Reading a nanobody interface with ribosomal protein bS16

One arginine stands out on the target, small ribosomal subunit protein bS16: in the starting model, two aspartates and an asparagine from a nanobody all converge on it. Every structure and outcome here is computed, with no binding measurement behind it.

Target: MLKIRLARHGRKGRPFYRVVVQDSRNARDGRFVERVGHYDPLTDPATFEVDAERIKHWLSHGAQPTETVHRFLAKEGLIEPFQPKPRSKRAEAKKAAAAAAAAAASDE

Starting nanobody: EVQLVESGGGLVQAGGSLRLSCAASGFTVSTADMDWYRQAPGKQRVVVASINFNGHTIYSNSVKGRFTISRDNAKNTVYLQMNSLKPEDTAVYYCAAEDYDRGTGGSYDYWGQGTQVTVSS

The predicted pose of the binder on its target:
């Protein structure tokens, strides 16, 4: 399975990351298929910069972003954000009932 | 022996342009991932522009639209064309390479010694 993940680079004491496409069977620090961006947590704001065209390519080929990469890609508009999980069926039923009530009110 | 040698730095007025060169020996730039970094006085070294082995480029937001990374495979050289320079671009600029044939992958293998760029207002 191909992953899109952060790979640590840079000197000891100065964290810097590459955004890489890697086969999950490889060691974390082992070979990767392609470098597609970088992440620098020490800039203010932290820097996440990717090649959008290559990201879209690998996503279309089934590459799976890690949770951290997913959040960054969603902020860039390249992937749908994580959807919040419903807390309970009661919460969803309450929301649906409110929507139905609003629709019924406007019909009058 | 692998060597990266930067050149083309200097003093330039704000709004001006410079072209930096990174001449590589001991490996082939077209099969490596290449970067330009910069380090301003008292600041951390940060990535500015990247060109992958497959030709794809990545820019920091601070230079996007002003800087262009390119390579000339015949000369085994990577360039950074810097336009619309600002005093904030003043830094030592470093070339870096990642050579997958020699390492474990995902690690920087080689760095140049740097070239000074100074942009006066």
């Amino acid at each position: 399975m191909l992953k899109i993940r952060l790979a640590r680079h840079g000197r000891k004491g100065r964290p810097f990351y590459r955004v890489v496409v890697q086969d999950s069977r490889n060691a974390r620090d082992g070979r990767f298929v392609e470098r597609v961006g970088h992440y620098d947590p020490l800039t203010d704001p932290a820097t996440f910069e990717v090649d959008a065209e290559r990201i879209k390519h690998w996503l279309s080929h089934g590459a799976q972003p890690t949770e951290t990469v997913h959040r960054f890609l969603a902020k860039e508009g390249l992937i749908e954000p994580f959807q919040p999980k419903p807390r309970s069926k009661r919460a969803e039923a309450k929301k649906a009932a409110a929507a139905a009530a609003a629709a019924a009110a406007s019909d009058e | 022996e692998v060597q990266l040698v930067e050149s083309g730095g200097g003093l330039v007025q704000a709004g001006g342009s410079l072209r930096l060169s990174c001449a590589a020996s001991g490996f082939t730039v077209s099969t490596a991932d290449m970067d330009w970094y910069r380090q301003a006085p008292g600041k951390q070294r940060v990535v500015v522009a990247s060109i992958n082995f497959n030709g794809h480029t990545i820019y920091s937001n601070s230079v996007k639209g002003r800087f262009t990374i390119s390579r000339d495979n015949a000369k085994n050289t990577v360039y950074l064309q810097m336009n619309s320079l600002k005093p904030e671009d003043t830094a030592v600029y470093y070339c870096a390479a990642e050579d997958y044939d020699r390492g474990t992958g995902g690690s920087y293998d080689y760095w140049g010694q740097g070239t000074q760029v100074t942009v006066s207002s």

Numbering runs sequentially along each chain rather than by an antibody scheme, and residues belong to the binder unless marked as the target's. The arginine is target Arg35, met by Asp33 and Asp35 from the binder's first recognition loop, CDR1, and by Asn52 from CDR2. Each variant is made from and compared with the parent, the best design so far.

1. Problem: Is p.Asn52Asp + p.Ser107Phe tolerated without loss of predicted affinity? Solution: No, predicted affinity falls sharply. Asn52 hydrogen-bonds to target Arg35, including its backbone, while Ser107 in CDR3 has no steady contact. The variant cannot be placed reliably on the target, so its own contacts are unknown.

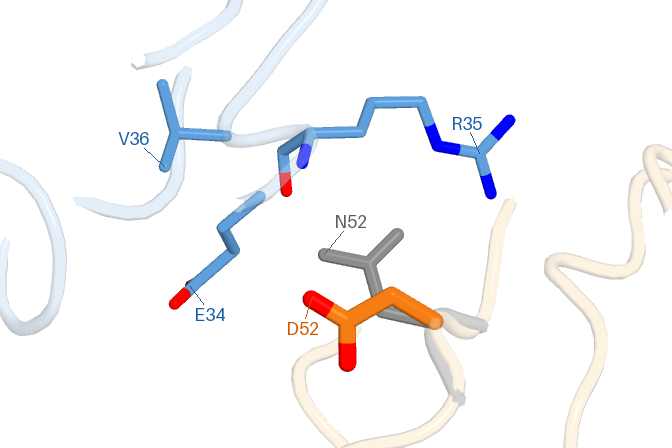
The p.Asn52Asp swap is laid onto the parent's pose, with the old side chain gray, the new one orange, and target Glu34, Arg35 and Val36 blue. The close-ups each come from a single predicted structure, whose polar contacts are dashed; the discussion ignores those that don't recur across predictions.

2. Problem: Can the p.Asn52Asp + p.Gly105Leu variant out-bind the parent in the model? Solution: No, it is predicted to fall far short. Gly105 in CDR3 only grazes target Phe32, and the variant again has no trustworthy pose. Suspicion falls on the shared Asp52, which lacks asparagine's side-chain hydrogen-bond donor and brings negative charge near target Glu34, though neither variant isolates it.

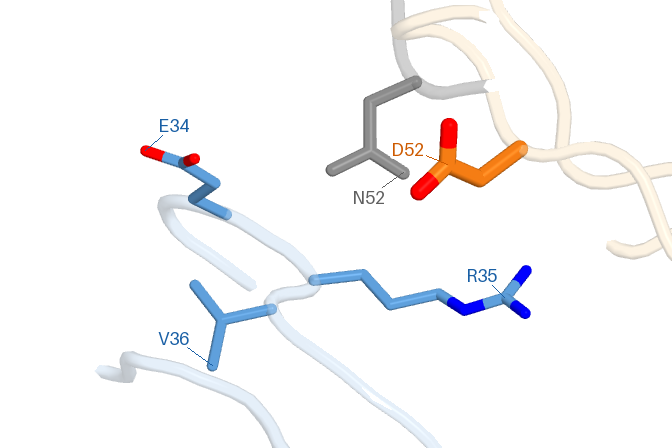
The p.Asn52Asp swap appears with target Glu34, Arg35 and Val36.

3. Problem: Is the p.Tyr59Thr + p.Asp101Asn variant expected to bind the target worse? Solution: No, it is predicted to bind better, and becomes the parent. In CDR2, Tyr59 brushes target Glu49, whereas Thr59 has no steady partner. In CDR3, Asp101 has none, whereas Asn101 just reaches target Arg31. The benefit may be indirect, since Ile58 gains packing against target Asp51 and Ser60 a hydrogen bond to target Glu49. Neither swap can be credited alone.

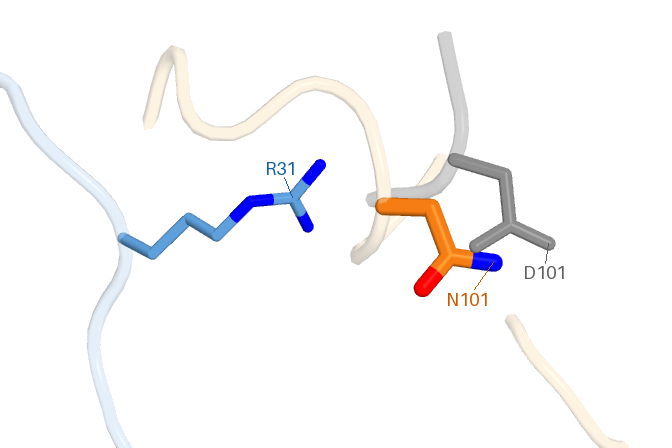
The p.Asp101Asn swap appears with target Arg31.

4. Problem: Is the p.Ser107Met + p.Tyr108Asn variant a poorer predicted binder than the parent? Solution: No, it is modelled as a better binder, and both CDR3 swaps carry forward. Ser107 skims target His9, while the longer Met107 packs against it; position 108 has no steady contact either way. Relative to the parent, Glu98 gains a hydrogen bond to target His9 and a salt bridge to target Arg35. Framework Gln44 trades packing on target Arg14 for a hydrogen bond to the backbone of target Leu42. Together, the swaps may seat CDR3 better.

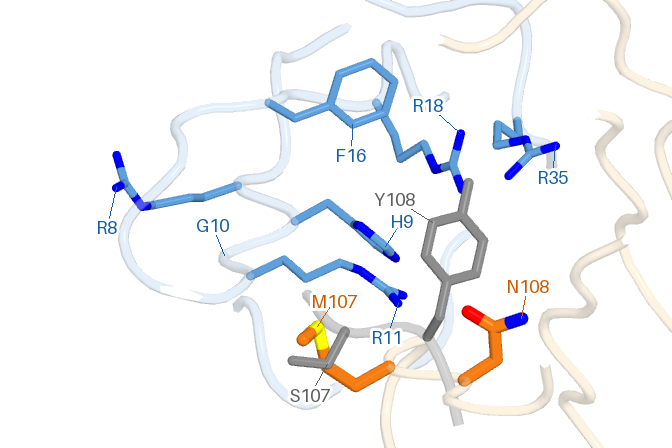
The p.Ser107Met + p.Tyr108Asn swaps appear with target residues including His9, Arg18 and Arg35.

5. Problem: Rate p.Glu98Tyr: helps, hurts, or neutral? Solution: It hurts predicted binding. Glu98 in CDR3 packs against and hydrogen-bonds to target His9, and forms salt bridges with target Arg18 and Arg35. Tyr98 instead rests against target Arg18 and Phe32. That packing, even with new contacts from Phe53 and His56, apparently cannot replace a carboxylate shared by two arginines.

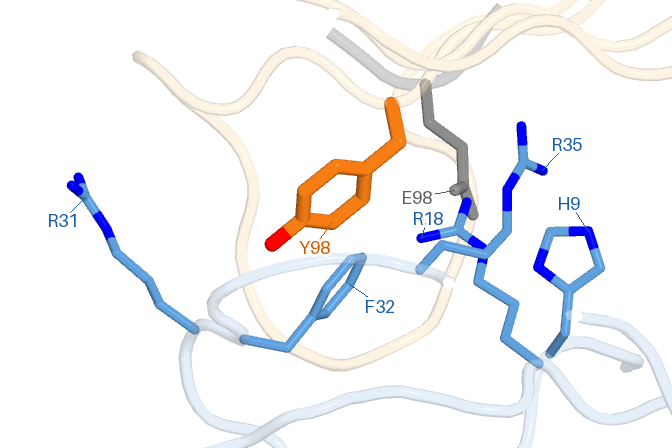
The p.Glu98Tyr swap appears with target His9, Arg18, Arg31, Phe32 and Arg35.

6. Problem: Is the interaction with the target likely to be reinforced by p.Asn54Lys? Solution: Yes, it is predicted to be reinforced, and this variant becomes the parent. Asn54 in CDR2 hydrogen-bonds to target Glu34; Lys54 lies against that glutamate and forms a salt bridge. The new charge pair seems to outweigh the cost of approaching the positive target Arg54.

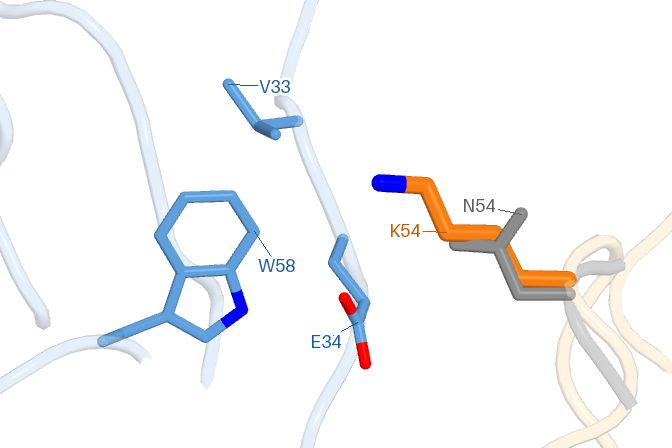
The p.Asn54Lys swap appears with target Val33, Glu34 and Trp58.

7. Problem: Is p.His56Gly tolerated without loss of predicted affinity? Solution: No, computed affinity drops. His56 in CDR2 hydrogen-bonds to and packs against target Arg54. Glycine, with no side chain, keeps neither contact and merely grazes target Asp51. Ile58 also loses its packing on target Val50, suggesting that the loosening spreads.

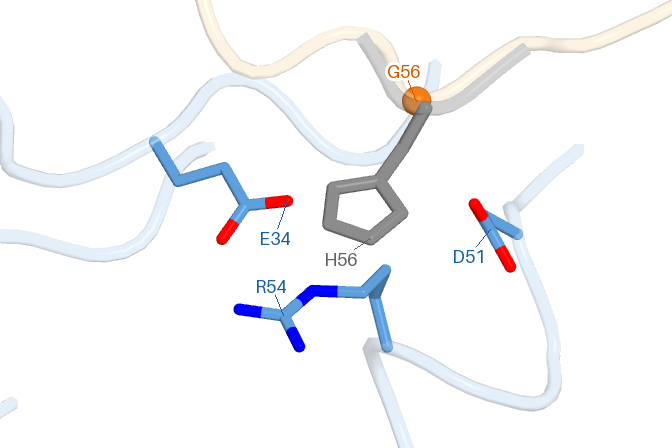
The p.His56Gly swap appears with target Glu34, Asp51 and Arg54.

8. Problem: Can the p.Asp35Gln + p.Glu98Leu variant out-bind the parent in the model? Solution: No, its predicted binding falls far short. Asp35 and Glu98 each form salt bridges with target Arg18 and Arg35. With both acids replaced by neutral residues, no dependable pose emerges, plausibly because those arginines lose most of their countercharge.

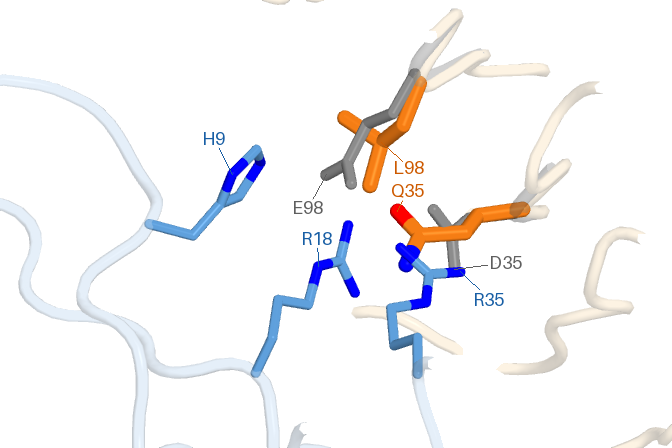
The p.Asp35Gln + p.Glu98Leu swaps are laid onto the parent's pose beside target His9, Arg18 and Arg35.

9. Problem: Is the p.His56Glu variant expected to bind the target worse? Solution: Yes, far worse by prediction. His56 lies against target Arg54, so an acid might seem a natural fit, but target Glu34 and Asp51 are also nearby and could repel it. This remains an inference, since the variant's placement is too uncertain to read contacts from.

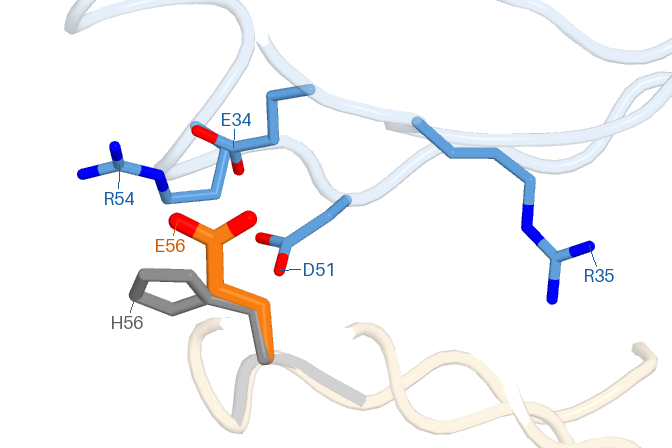
The p.His56Glu swap is laid onto the parent's pose beside target Glu34, Arg35, Asp51 and Arg54.

10. Problem: Is the p.Glu98Ser variant a poorer predicted binder than the parent? Solution: Yes, it is modelled as poorer. Short, neutral Ser98 gives up the salt bridges to target Arg18 and Arg35 and scarcely reaches target His9. The backbone of Asn108 picks up a hydrogen bond to that histidine, seemingly too little to compensate.

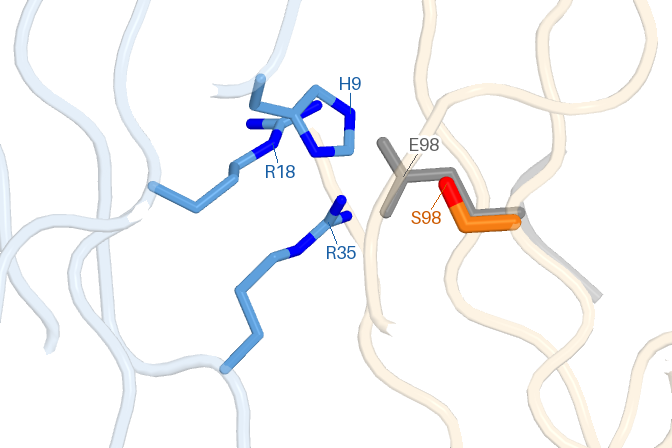
The p.Glu98Ser swap appears with target His9, Arg18 and Arg35.

11. Problem: Rate p.Lys54His + p.His56Lys: helps, hurts, or neutral? Solution: It hurts predicted binding badly. His54 still rests against target Glu34 but lacks the salt bridge. Lys56 still rests against target Arg54 but exchanges a hydrogen bond for a close approach of like charges. Either change may contribute; together they suggest that where this loop carries its positive charge matters.

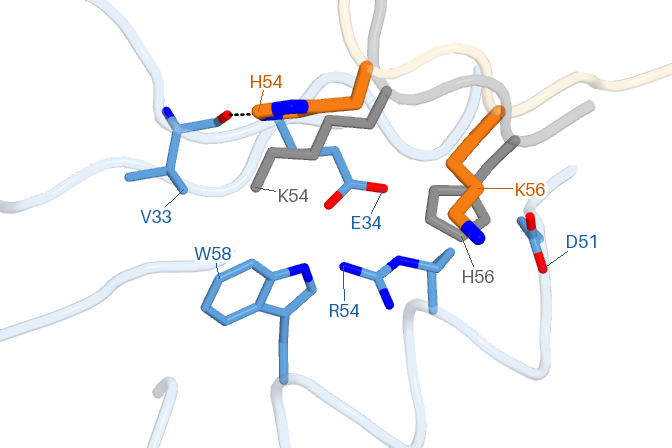
The p.Lys54His + p.His56Lys swaps appear with target residues including Glu34, Asp51 and Arg54.

12. Problem: Is the interaction with the target likely to be reinforced by p.Met34Asp? Solution: No, it is predicted to be undermined. Old and new residues at this CDR1 position only brush target Arg35, so contacts do not explain the loss. This side chain usually points into a nanobody's core, where a charge could unsettle the loop.

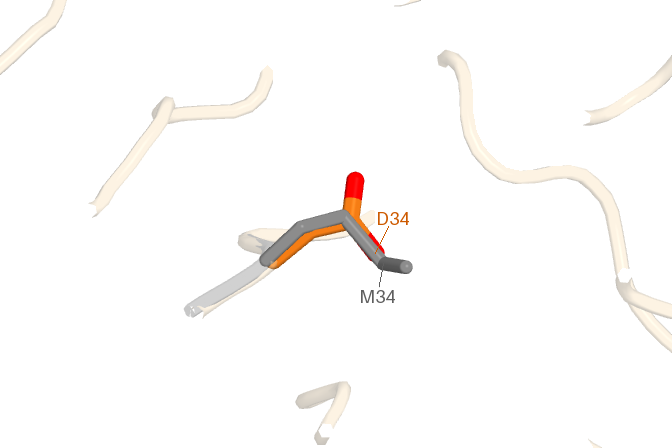
The p.Met34Asp swap appears with no target residue close enough to draw.

13. Problem: Is p.Gly105Ser tolerated without loss of predicted affinity? Solution: Yes, computed affinity is about unchanged, and the parent stays. Gly105 lightly touches target Asp29 and Gly30, whereas Ser105 packs against target Phe32. An added contact need not bring a net gain.

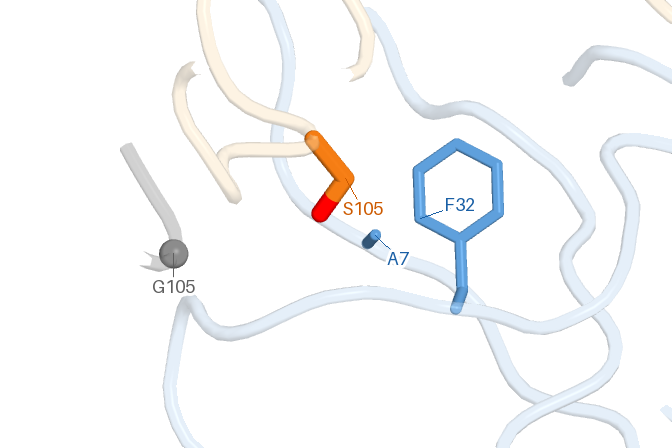
The p.Gly105Ser swap appears with target Ala7 and Phe32, with the parent laid onto the variant's pose.

14. Problem: Can the p.Ser50Gly + p.Arg102Lys variant out-bind the parent in the model? Solution: No, it is predicted to fall short. Position 50 in CDR2 grazes target Arg35 before and after, and position 102 in CDR3 has no steady contact in either form. Glycine might loosen CDR2, but the contacts offer no explanation.

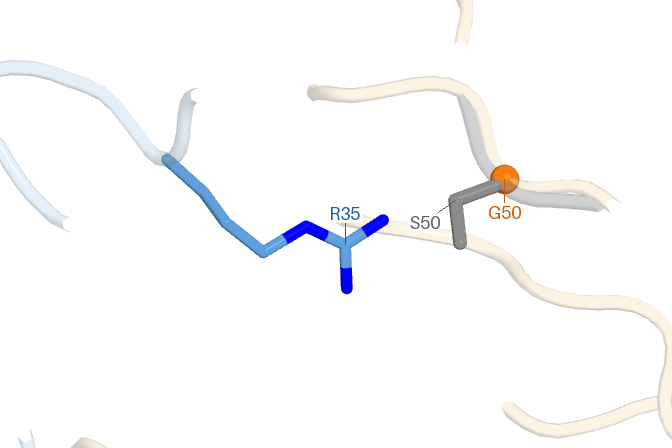
The p.Ser50Gly swap appears with target Arg35.

15. Problem: Is the p.Asp35Lys + p.Asp109Tyr variant expected to bind the target worse? Solution: Yes, it is predicted to bind much worse, and no reliable pose is found. Asp109 in CDR3 only skims target His9, while Asp35 pairs with target Arg18 and Arg35. Facing two arginines with a lysine is the likelier cause, although the swaps are not tested apart.

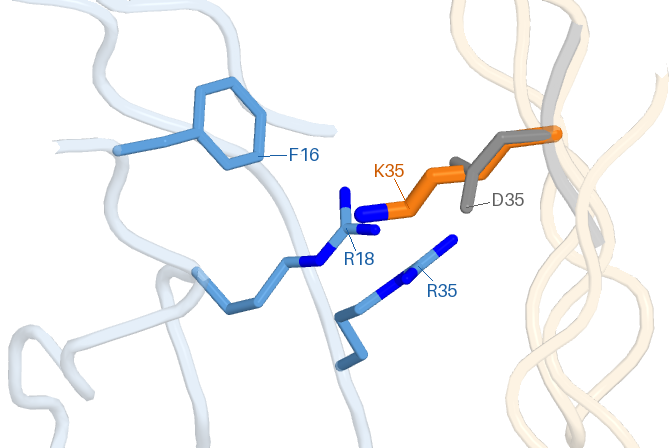
The p.Asp35Lys swap is laid onto the parent's pose beside target Phe16, Arg18 and Arg35.

16. Problem: Is the p.Glu98Val + p.Asp109Glu variant a poorer predicted binder than the parent? Solution: Yes, it is computed to be poorer. Val98 keeps the packing against target His9 but loses the hydrogen bond and both salt bridges. Glu109 turns a glancing touch on that histidine into packing, and framework Arg45 comes near the like-charged target Arg11. Again, packing appears unable to replace the acid at position 98.

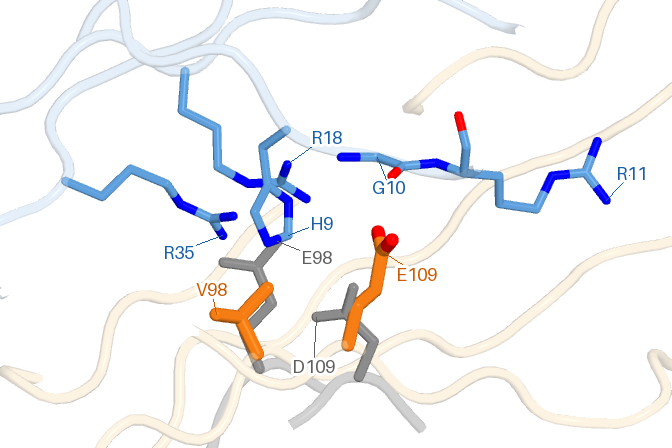
The p.Glu98Val + p.Asp109Glu swaps appear with target His9, Gly10, Arg11, Arg18 and Arg35.

17. Problem: Rate p.Ile58Tyr: helps, hurts, or neutral? Solution: It hurts predicted binding severely. Ile58 in CDR2 nestles against target Val36, Gly37, Val50 and Asp51. Tyrosine's long, rigid side chain may not fit that space, though without a credible pose a clash cannot be confirmed.

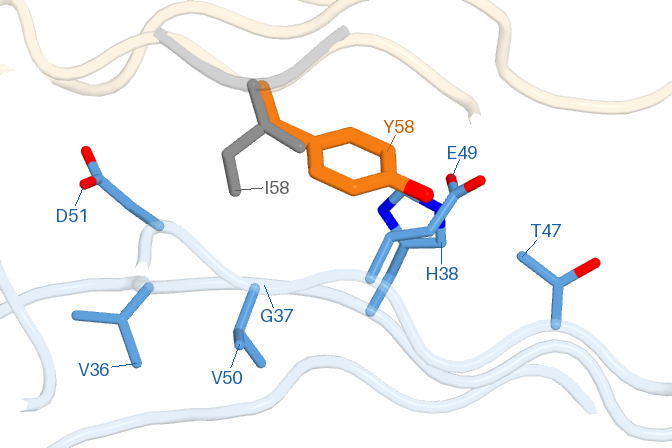
The p.Ile58Tyr swap is laid onto the parent's pose among target residues including Val36, Gly37, Val50 and Asp51.

The best design overall is variant 6, carrying p.Asn54Lys + p.Tyr59Thr + p.Asp101Asn + p.Ser107Met + p.Tyr108Asn. It is predicted to bind far better than the start, and its interface is modelled with moderate confidence.

Final nanobody: EVQLVESGGGLVQAGGSLRLSCAASGFTVSTADMDWYRQAPGKQRVVVASINFKGHTITSNSVKGRFTISRDNAKNTVYLQMNSLKPEDTAVYYCAAEDYNRGTGGMNDYWGQGTQVTVSS

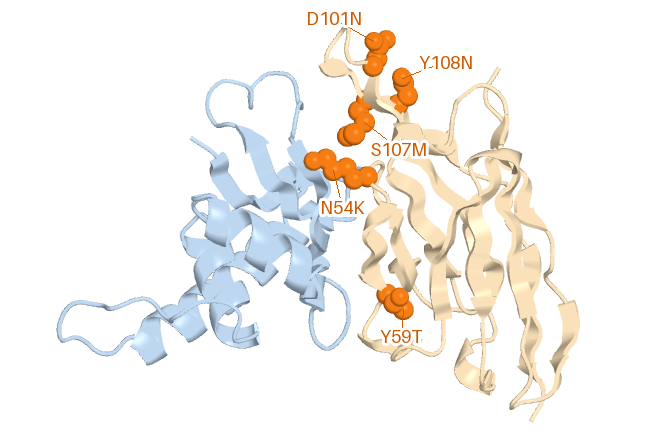
The whole final complex shows the target in pale blue and the binder in pale orange, with side chains that differ from the start as orange spheres.

Against this target, the predictions favor an acidic cluster: Asp35 and Glu98 facing target Arg18 and Arg35, with Asp33 also pairing with the latter. In CDR2 they favor a neutral amide at 52, lysine at 54 for target Glu34, histidine at 56 against target Arg54, and compact, hydrophobic isoleucine at 58. The swaps at 59 and 101, and at 107 and 108, are supported only as pairs.

Other modelled contacts are never tested by a swap: Val47 against target Phe16 and His38, Tyr100 against target Phe32, and framework hydrogen bonds to target Arg14, Arg18 and Glu49. The predictions argue against removing the acid at 98, putting an acid at 34 or 56, stripping the side chain from 56, or placing a bulky ring at 58. On the less direct evidence of paired swaps, they also disfavor aspartate at 52, moving the lysine from 54 to 56, and neutralizing or reversing the binder's charge at 35.